Interviewer: The target is malonate decarboxylase holo-[acyl-carrier-protein] synthase from Burkholderia, or possibly one domain of it: LPALADVLAVAPDAWRATLRELDALGVRCGVRGRVFGSLAWQALTGERYLSASSDLDIVFPLPAAASLAALLDGLATLDARAPMRIDGELLRDDGAGVNWRELHARLPEVAVKTAIAVELMSADAFTGGAR

The starting design is a 64-residue minibinder: MSALEKTERQIKALLEYLKNRNPEGYERVKRFREYGKKKLETSPDKEFEKLYRAQFRSFQYRYL

What does the site look like?

Designer: On the target, a helix carrying W41 lies between loops holding F36, G37 and E47 to Y49. Nearby are strands bearing the acidic D57, D87 and E89, and a stretch from K113 to V118. The binder faces these mainly with its first and third helices. Every structure and outcome here is a computed prediction, with no measurement behind it. Each trial is compared with the parent, the best design so far.

Interviewer: Does A to R at position 13 improve the fit with the target?

Designer: No, predicted binding is far worse, and the parent stays. A13, in the binder's first helix, rests against target W41. The arginine variant has no reliable pose, so I can only infer that a long, charged side chain finds no room there.

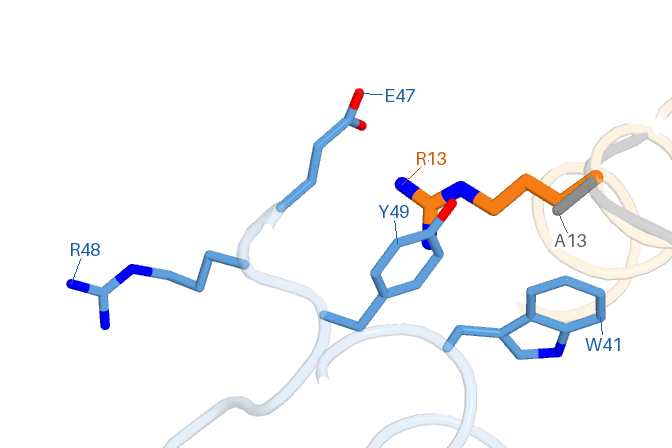
A to R at position 13, laid onto the parent's pose near target W41 and E47 to Y49, with the old side chain gray, the new one orange and target residues blue. Dashes in these pictures mark polar contacts in a single prediction; the text follows the consensus of the predictions, so the two can differ.

Interviewer: Any binding penalty from R to Y at position 28?

Designer: None predicted, and no bonus either, so the parent is kept. From the second helix, R28 hydrogen bonds to the backbone of target A115 and I116. Tyrosine keeps only the bond to A115. Elsewhere, binder K6 loses its bond to target S51, and binder R57 packs less against target D87. These contacts seem dispensable.

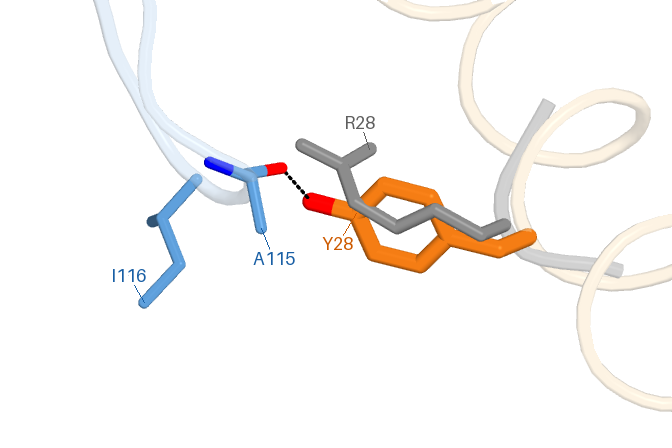
R to Y at position 28, with target A115 and I116.

Interviewer: What's the likely effect of A to G at position 13 with F to I at position 59?

Designer: Likely a loss in binding, and neither is kept. In the parent, A13 meets target W41, while F59, in the third helix, grazes target A115. The variant cannot be placed with confidence. Glycine removes a methyl group and tends to loosen helices, but the isoleucine could also be responsible.

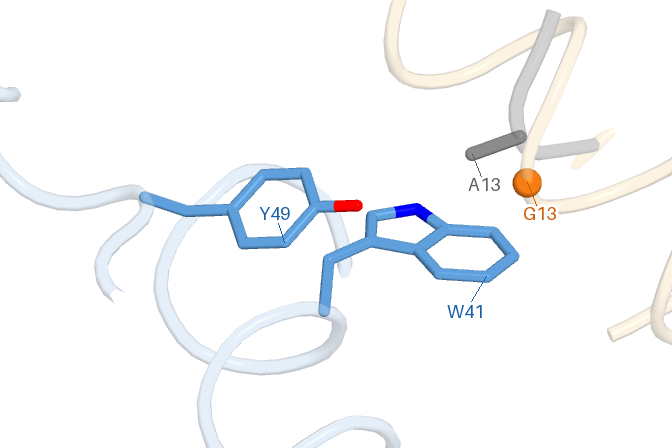
A to G at position 13, with target W41 and Y49.

Interviewer: Evaluate Y to W at position 61 against the parent.

Designer: It probably outperforms the parent and takes its place. Y61, in the third helix, lies against target F36, V59, E89, L91 and G97 and hydrogen bonds to E89. Tryptophan trades the G97 contact for K113 and bonds to the backbone of G95 instead of E89. Binder L64 also gains a backbone bond with target L1. The larger ring plausibly fills this partly hydrophobic pocket better while still offering a hydrogen bond donor.

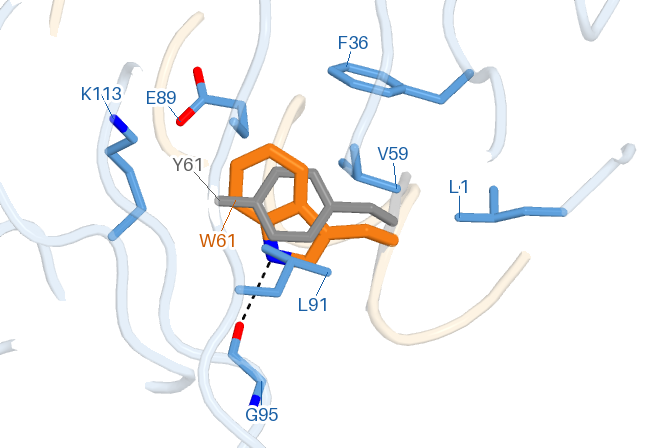
Y to W at position 61, with target L1, F36, V59, E89, L91, G95 and K113.

Interviewer: Tell me if Q to E at position 60 compromises binding.

Designer: Yes, in the prediction it does, so glutamine stays. Both side chains sit against target F36 and hydrogen bond to W41 and the backbone of G37. What disappears is the salt bridge from binder R57, a helical turn away, to target E89. An added negative charge may compete for that arginine or sit poorly near the target's acids.

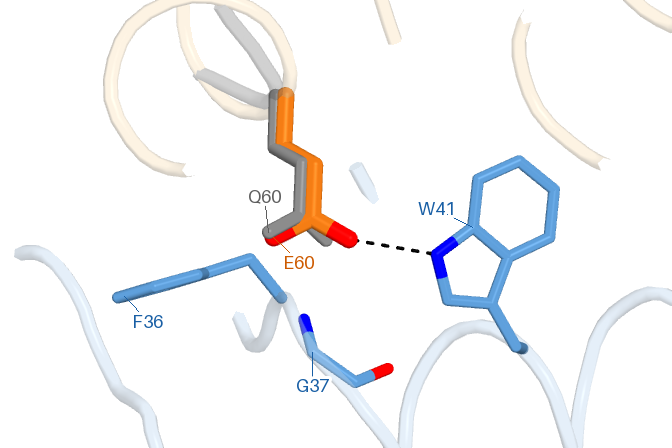
Q to E at position 60, with target F36, G37 and W41.

Interviewer: True or false: R to N at position 9 strengthens binding.

Designer: False; predicted binding gets much weaker, and the parent stands. From the first helix, R9 forms a salt bridge with target E47, bonds to the backbone of R48 and lies against Y49. Asparagine holds no lasting contact, presumably because it lacks both the reach and the charge.

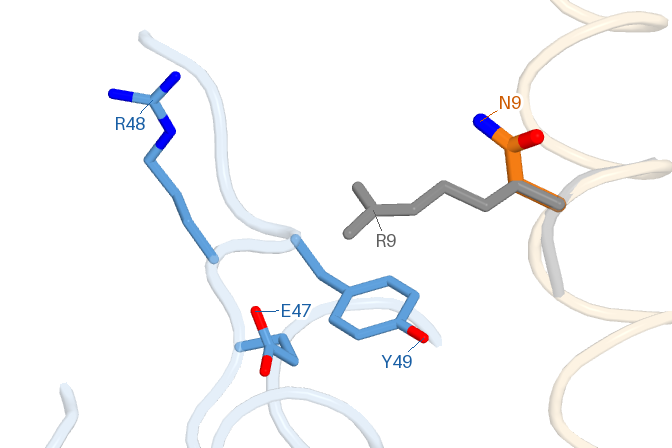
R to N at position 9, with target E47, R48 and Y49.

Interviewer: Does R to Y at position 57 make the surfaces more complementary?

Designer: No, modelled binding worsens, so arginine remains. Binder R57 leans on target F36 and forms salt bridges with the target's D57, D87 and E89. Tyrosine preserves only the F36 contact. A neutral ring apparently cannot replace a positive charge at this acidic cluster.

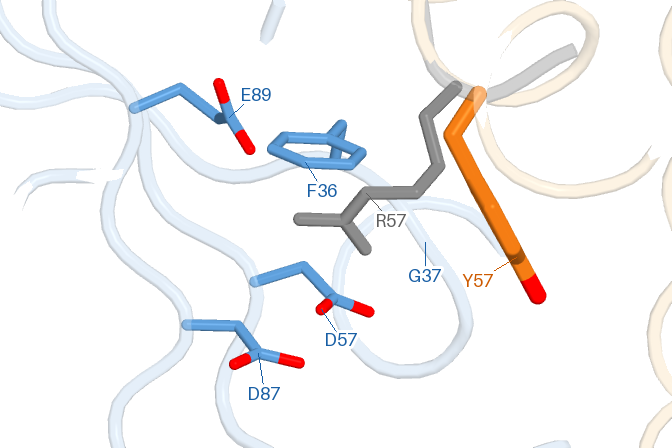
R to Y at position 57, with target F36, G37, D57, D87 and E89.

Interviewer: Is there a penalty for Q to W at position 60?

Designer: Yes, a large predicted penalty, and the substitution is dropped. Glutamine fits against target F36 while bonding to G37 and W41. With tryptophan, no dependable pose emerges. My inference is that this spot is too tight for a bulky ring.

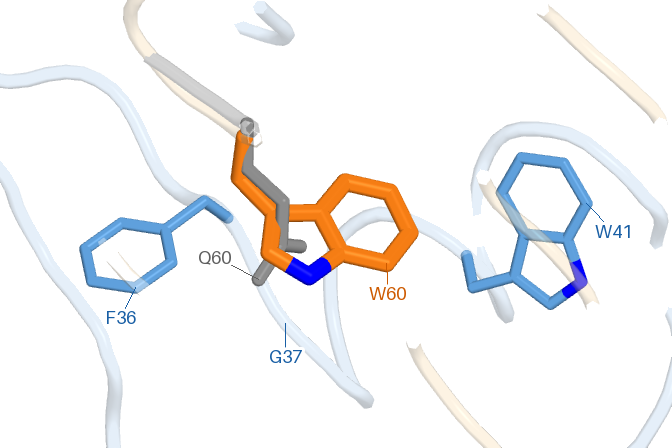
Q to W at position 60, with target F36, G37 and W41.

Interviewer: What would you expect from F to L at position 59?

Designer: Likely a gain in binding, making this the new parent. Either residue only brushes target A115. Nearby, binder S58 gains a hydrogen bond to the backbone of target T114, while binder R62 loses its packing against A115. Leucine may let the third helix settle differently, but its own contacts don't explain the gain.

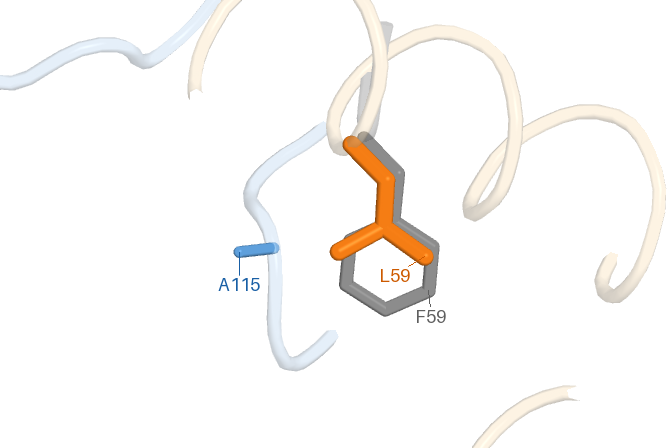
F to L at position 59, with target A115.

Interviewer: How does Q to R at position 55 with S to V at position 58 compare with the parent?

Designer: The pair probably outperforms it, and both carry forward. In the parent, Q55 bonds to the backbone of target I116, and S58 touches T114 and bonds to its backbone. Both bonds go. R55 only skims T114 to I116, while V58 packs against K113, T114 and A115. Broader nonpolar contact may outweigh the lost bonds, though neither substitution can be credited alone.

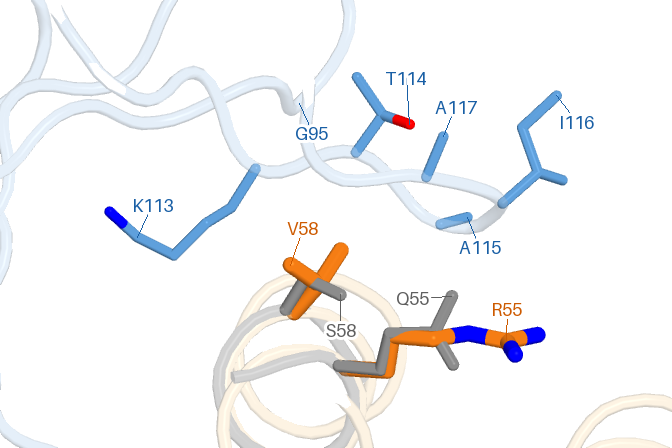
Q to R at position 55 and S to V at position 58, with target G95 and K113 to A117.

Interviewer: Tell me whether L to Q at position 64 harms binding.

Designer: Yes, predicted binding is badly compromised, so leucine stays. This last binder residue rests on target L1, W41 and L44. Glutamine keeps the backbone bond to L1 but swaps L44 for F36. It also bonds to the backbone of target G37, and binder Q60 loses its own bond there. A polar amide probably suits this greasy patch poorly and competes with its neighbour.

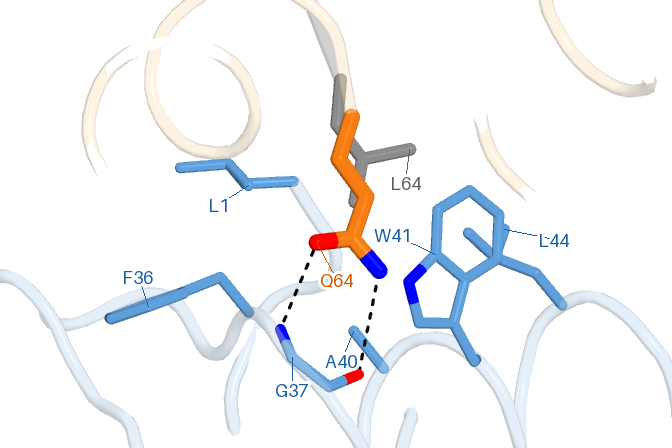
L to Q at position 64, with target L1, F36, G37, A40, W41 and L44.

Interviewer: True or false: L to M at position 64 strengthens binding.

Designer: False; computed binding is essentially unchanged, and the parent is retained. Methionine also swaps target L44 for F36 and keeps L1 and W41, but it leaves binder Q60's bond alone. So losing L44 is unlikely to explain the glutamine result by itself, and staying nonpolar seems to matter more.

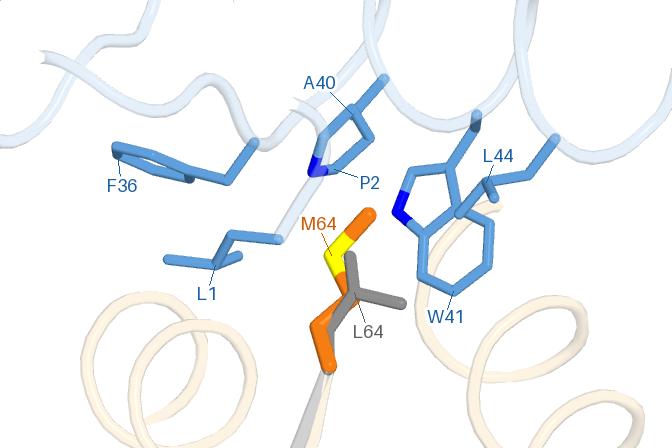
L to M at position 64, with target L1, P2, F36, A40, W41 and L44.

Interviewer: Take Q to K at position 10, E to K at 41, V to A at 58 and Q to E at 60. Do they improve the fit together?

Designer: No, predicted binding is about the same, and none is kept. Like Q10, binder K10 lies against target G37, W41 and Y49 and bonds to S38, which it now packs against too. Binder position 41, in the second helix, makes no lasting contact either way. A58 retains only target T114, and E60 keeps its bonds but leaves F36. Binder R55 gains packing along target A115 to A117. Since E60 alone hurt an earlier parent, something may compensate here, perhaps the added positive charge.

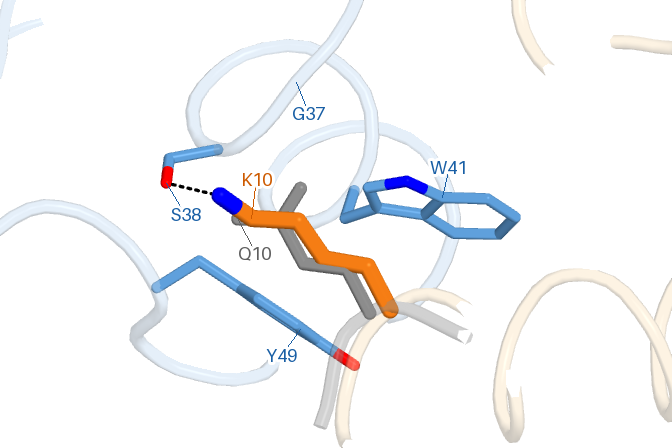
Q to K at position 10, with target G37, S38, W41 and Y49.

Interviewer: Any cost to L to Y at position 14 with V to S at position 58?

Designer: Yes, a heavy predicted penalty, so the parent holds. Binder position 14 contacts target W41 with either side chain. Serine at 58 gives up valine's packing along target K113 to A115 and just grazes T114. Binder L51 also loses target V118, although R62 regains A115. Lost packing or crowding by tyrosine could be responsible; the trial cannot separate them.

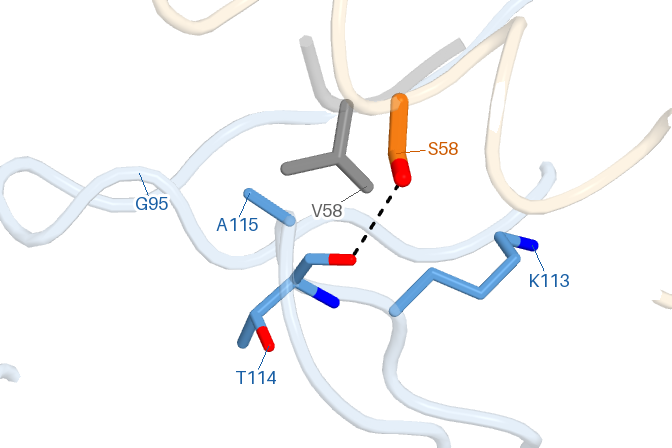
V to S at position 58, with target G95, K113, T114 and A115.

Interviewer: What's the likely effect of R to Y at position 28, K to L at 37, L to N at 51 and L to M at 64?

Designer: Likely a gain in binding, and all four enter the parent. Y28 loses arginine's bond to target A115, lightly touching it and I116. Binder position 37 stays clear of the target. N51 only brushes target V118, where leucine packed, and M64 keeps target L1 and W41 without L44. Binder R55 gains packing on target A115 and I116, while W61 loses K113. Y28 and M64 were each neutral alone, and these contacts don't clearly explain the gain.

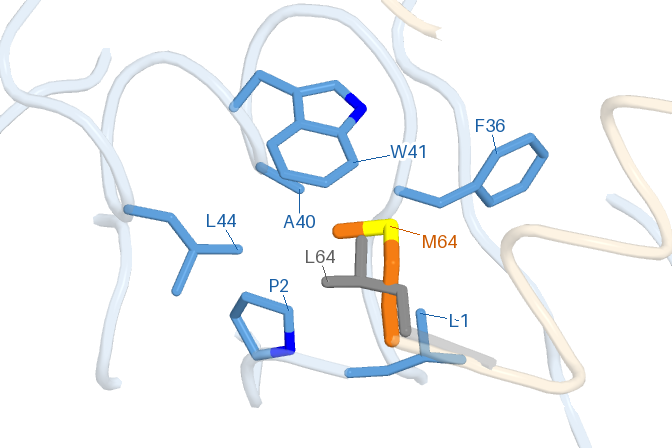
L to M at position 64, with target L1, P2, F36, A40, W41 and L44.

Interviewer: Evaluate N to L at position 51 with R to V at position 55.

Designer: The pair probably underperforms the parent and is dropped. L51 packs against target A117 and V118, more than asparagine manages. But R55 runs along target A115, I116 and A117, whereas valine reaches only A115. The long side chain may be worth more than the added leucine contact, though the effects aren't separated.

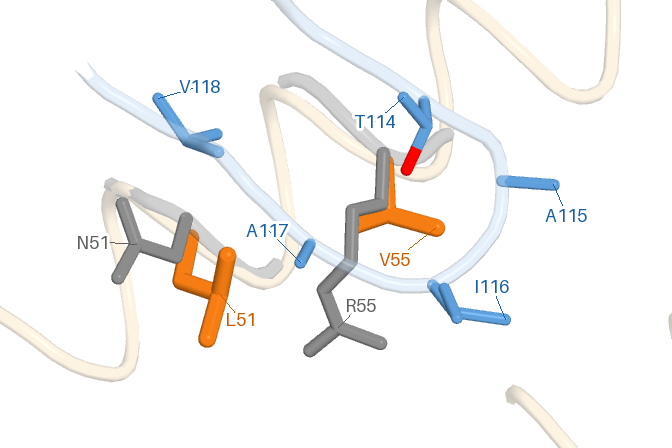
N to L at position 51 and R to V at position 55, with target T114 to V118.

Interviewer: Which design is best overall?

Designer: The parent from trial 15, predicted to bind far better than the start, with a confidently modelled interface. It carries Y28, L37, N51, R55, V58, L59, W61 and M64: MSALEKTERQIKALLEYLKNRNPEGYEYVKRFREYGLKKLETSPDKEFEKNYRARFRVLQWRYM

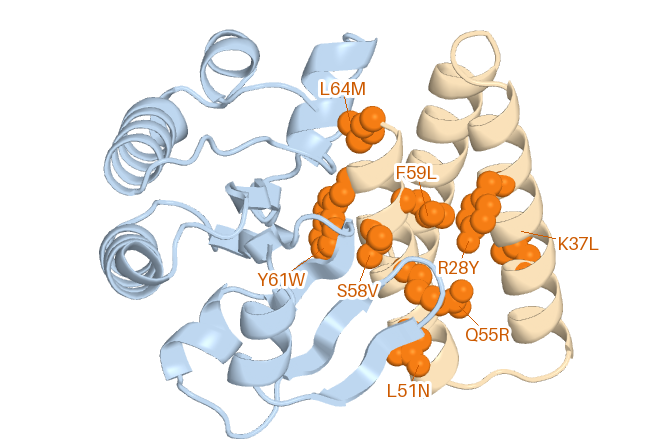
The final complex, with the target pale blue, the binder pale orange and side chains that differ from the start as orange spheres.

Interviewer: What does this target want from a binder?

Designer: The predictions favor arginines at binder positions 9 and 57, facing target E47 and the D57, D87 and E89 cluster. Around target W41, they favor keeping the small A13 with Q10, L14 and Y17, a neutral glutamine at 60, and leucine or methionine at 64. Tryptophan at 61 suits the pocket by target F36 and L91, and leucine is preferred to phenylalanine at 59. R55 and V58, favored as a pair, cover target K113 to A117.

The predictions argue against arginine at 13, tryptophan at 60, a polar amide at 64 and neutral replacements for the two salt-bridging arginines. Glutamate at 60 is a risk, tolerated only alongside other substitutions.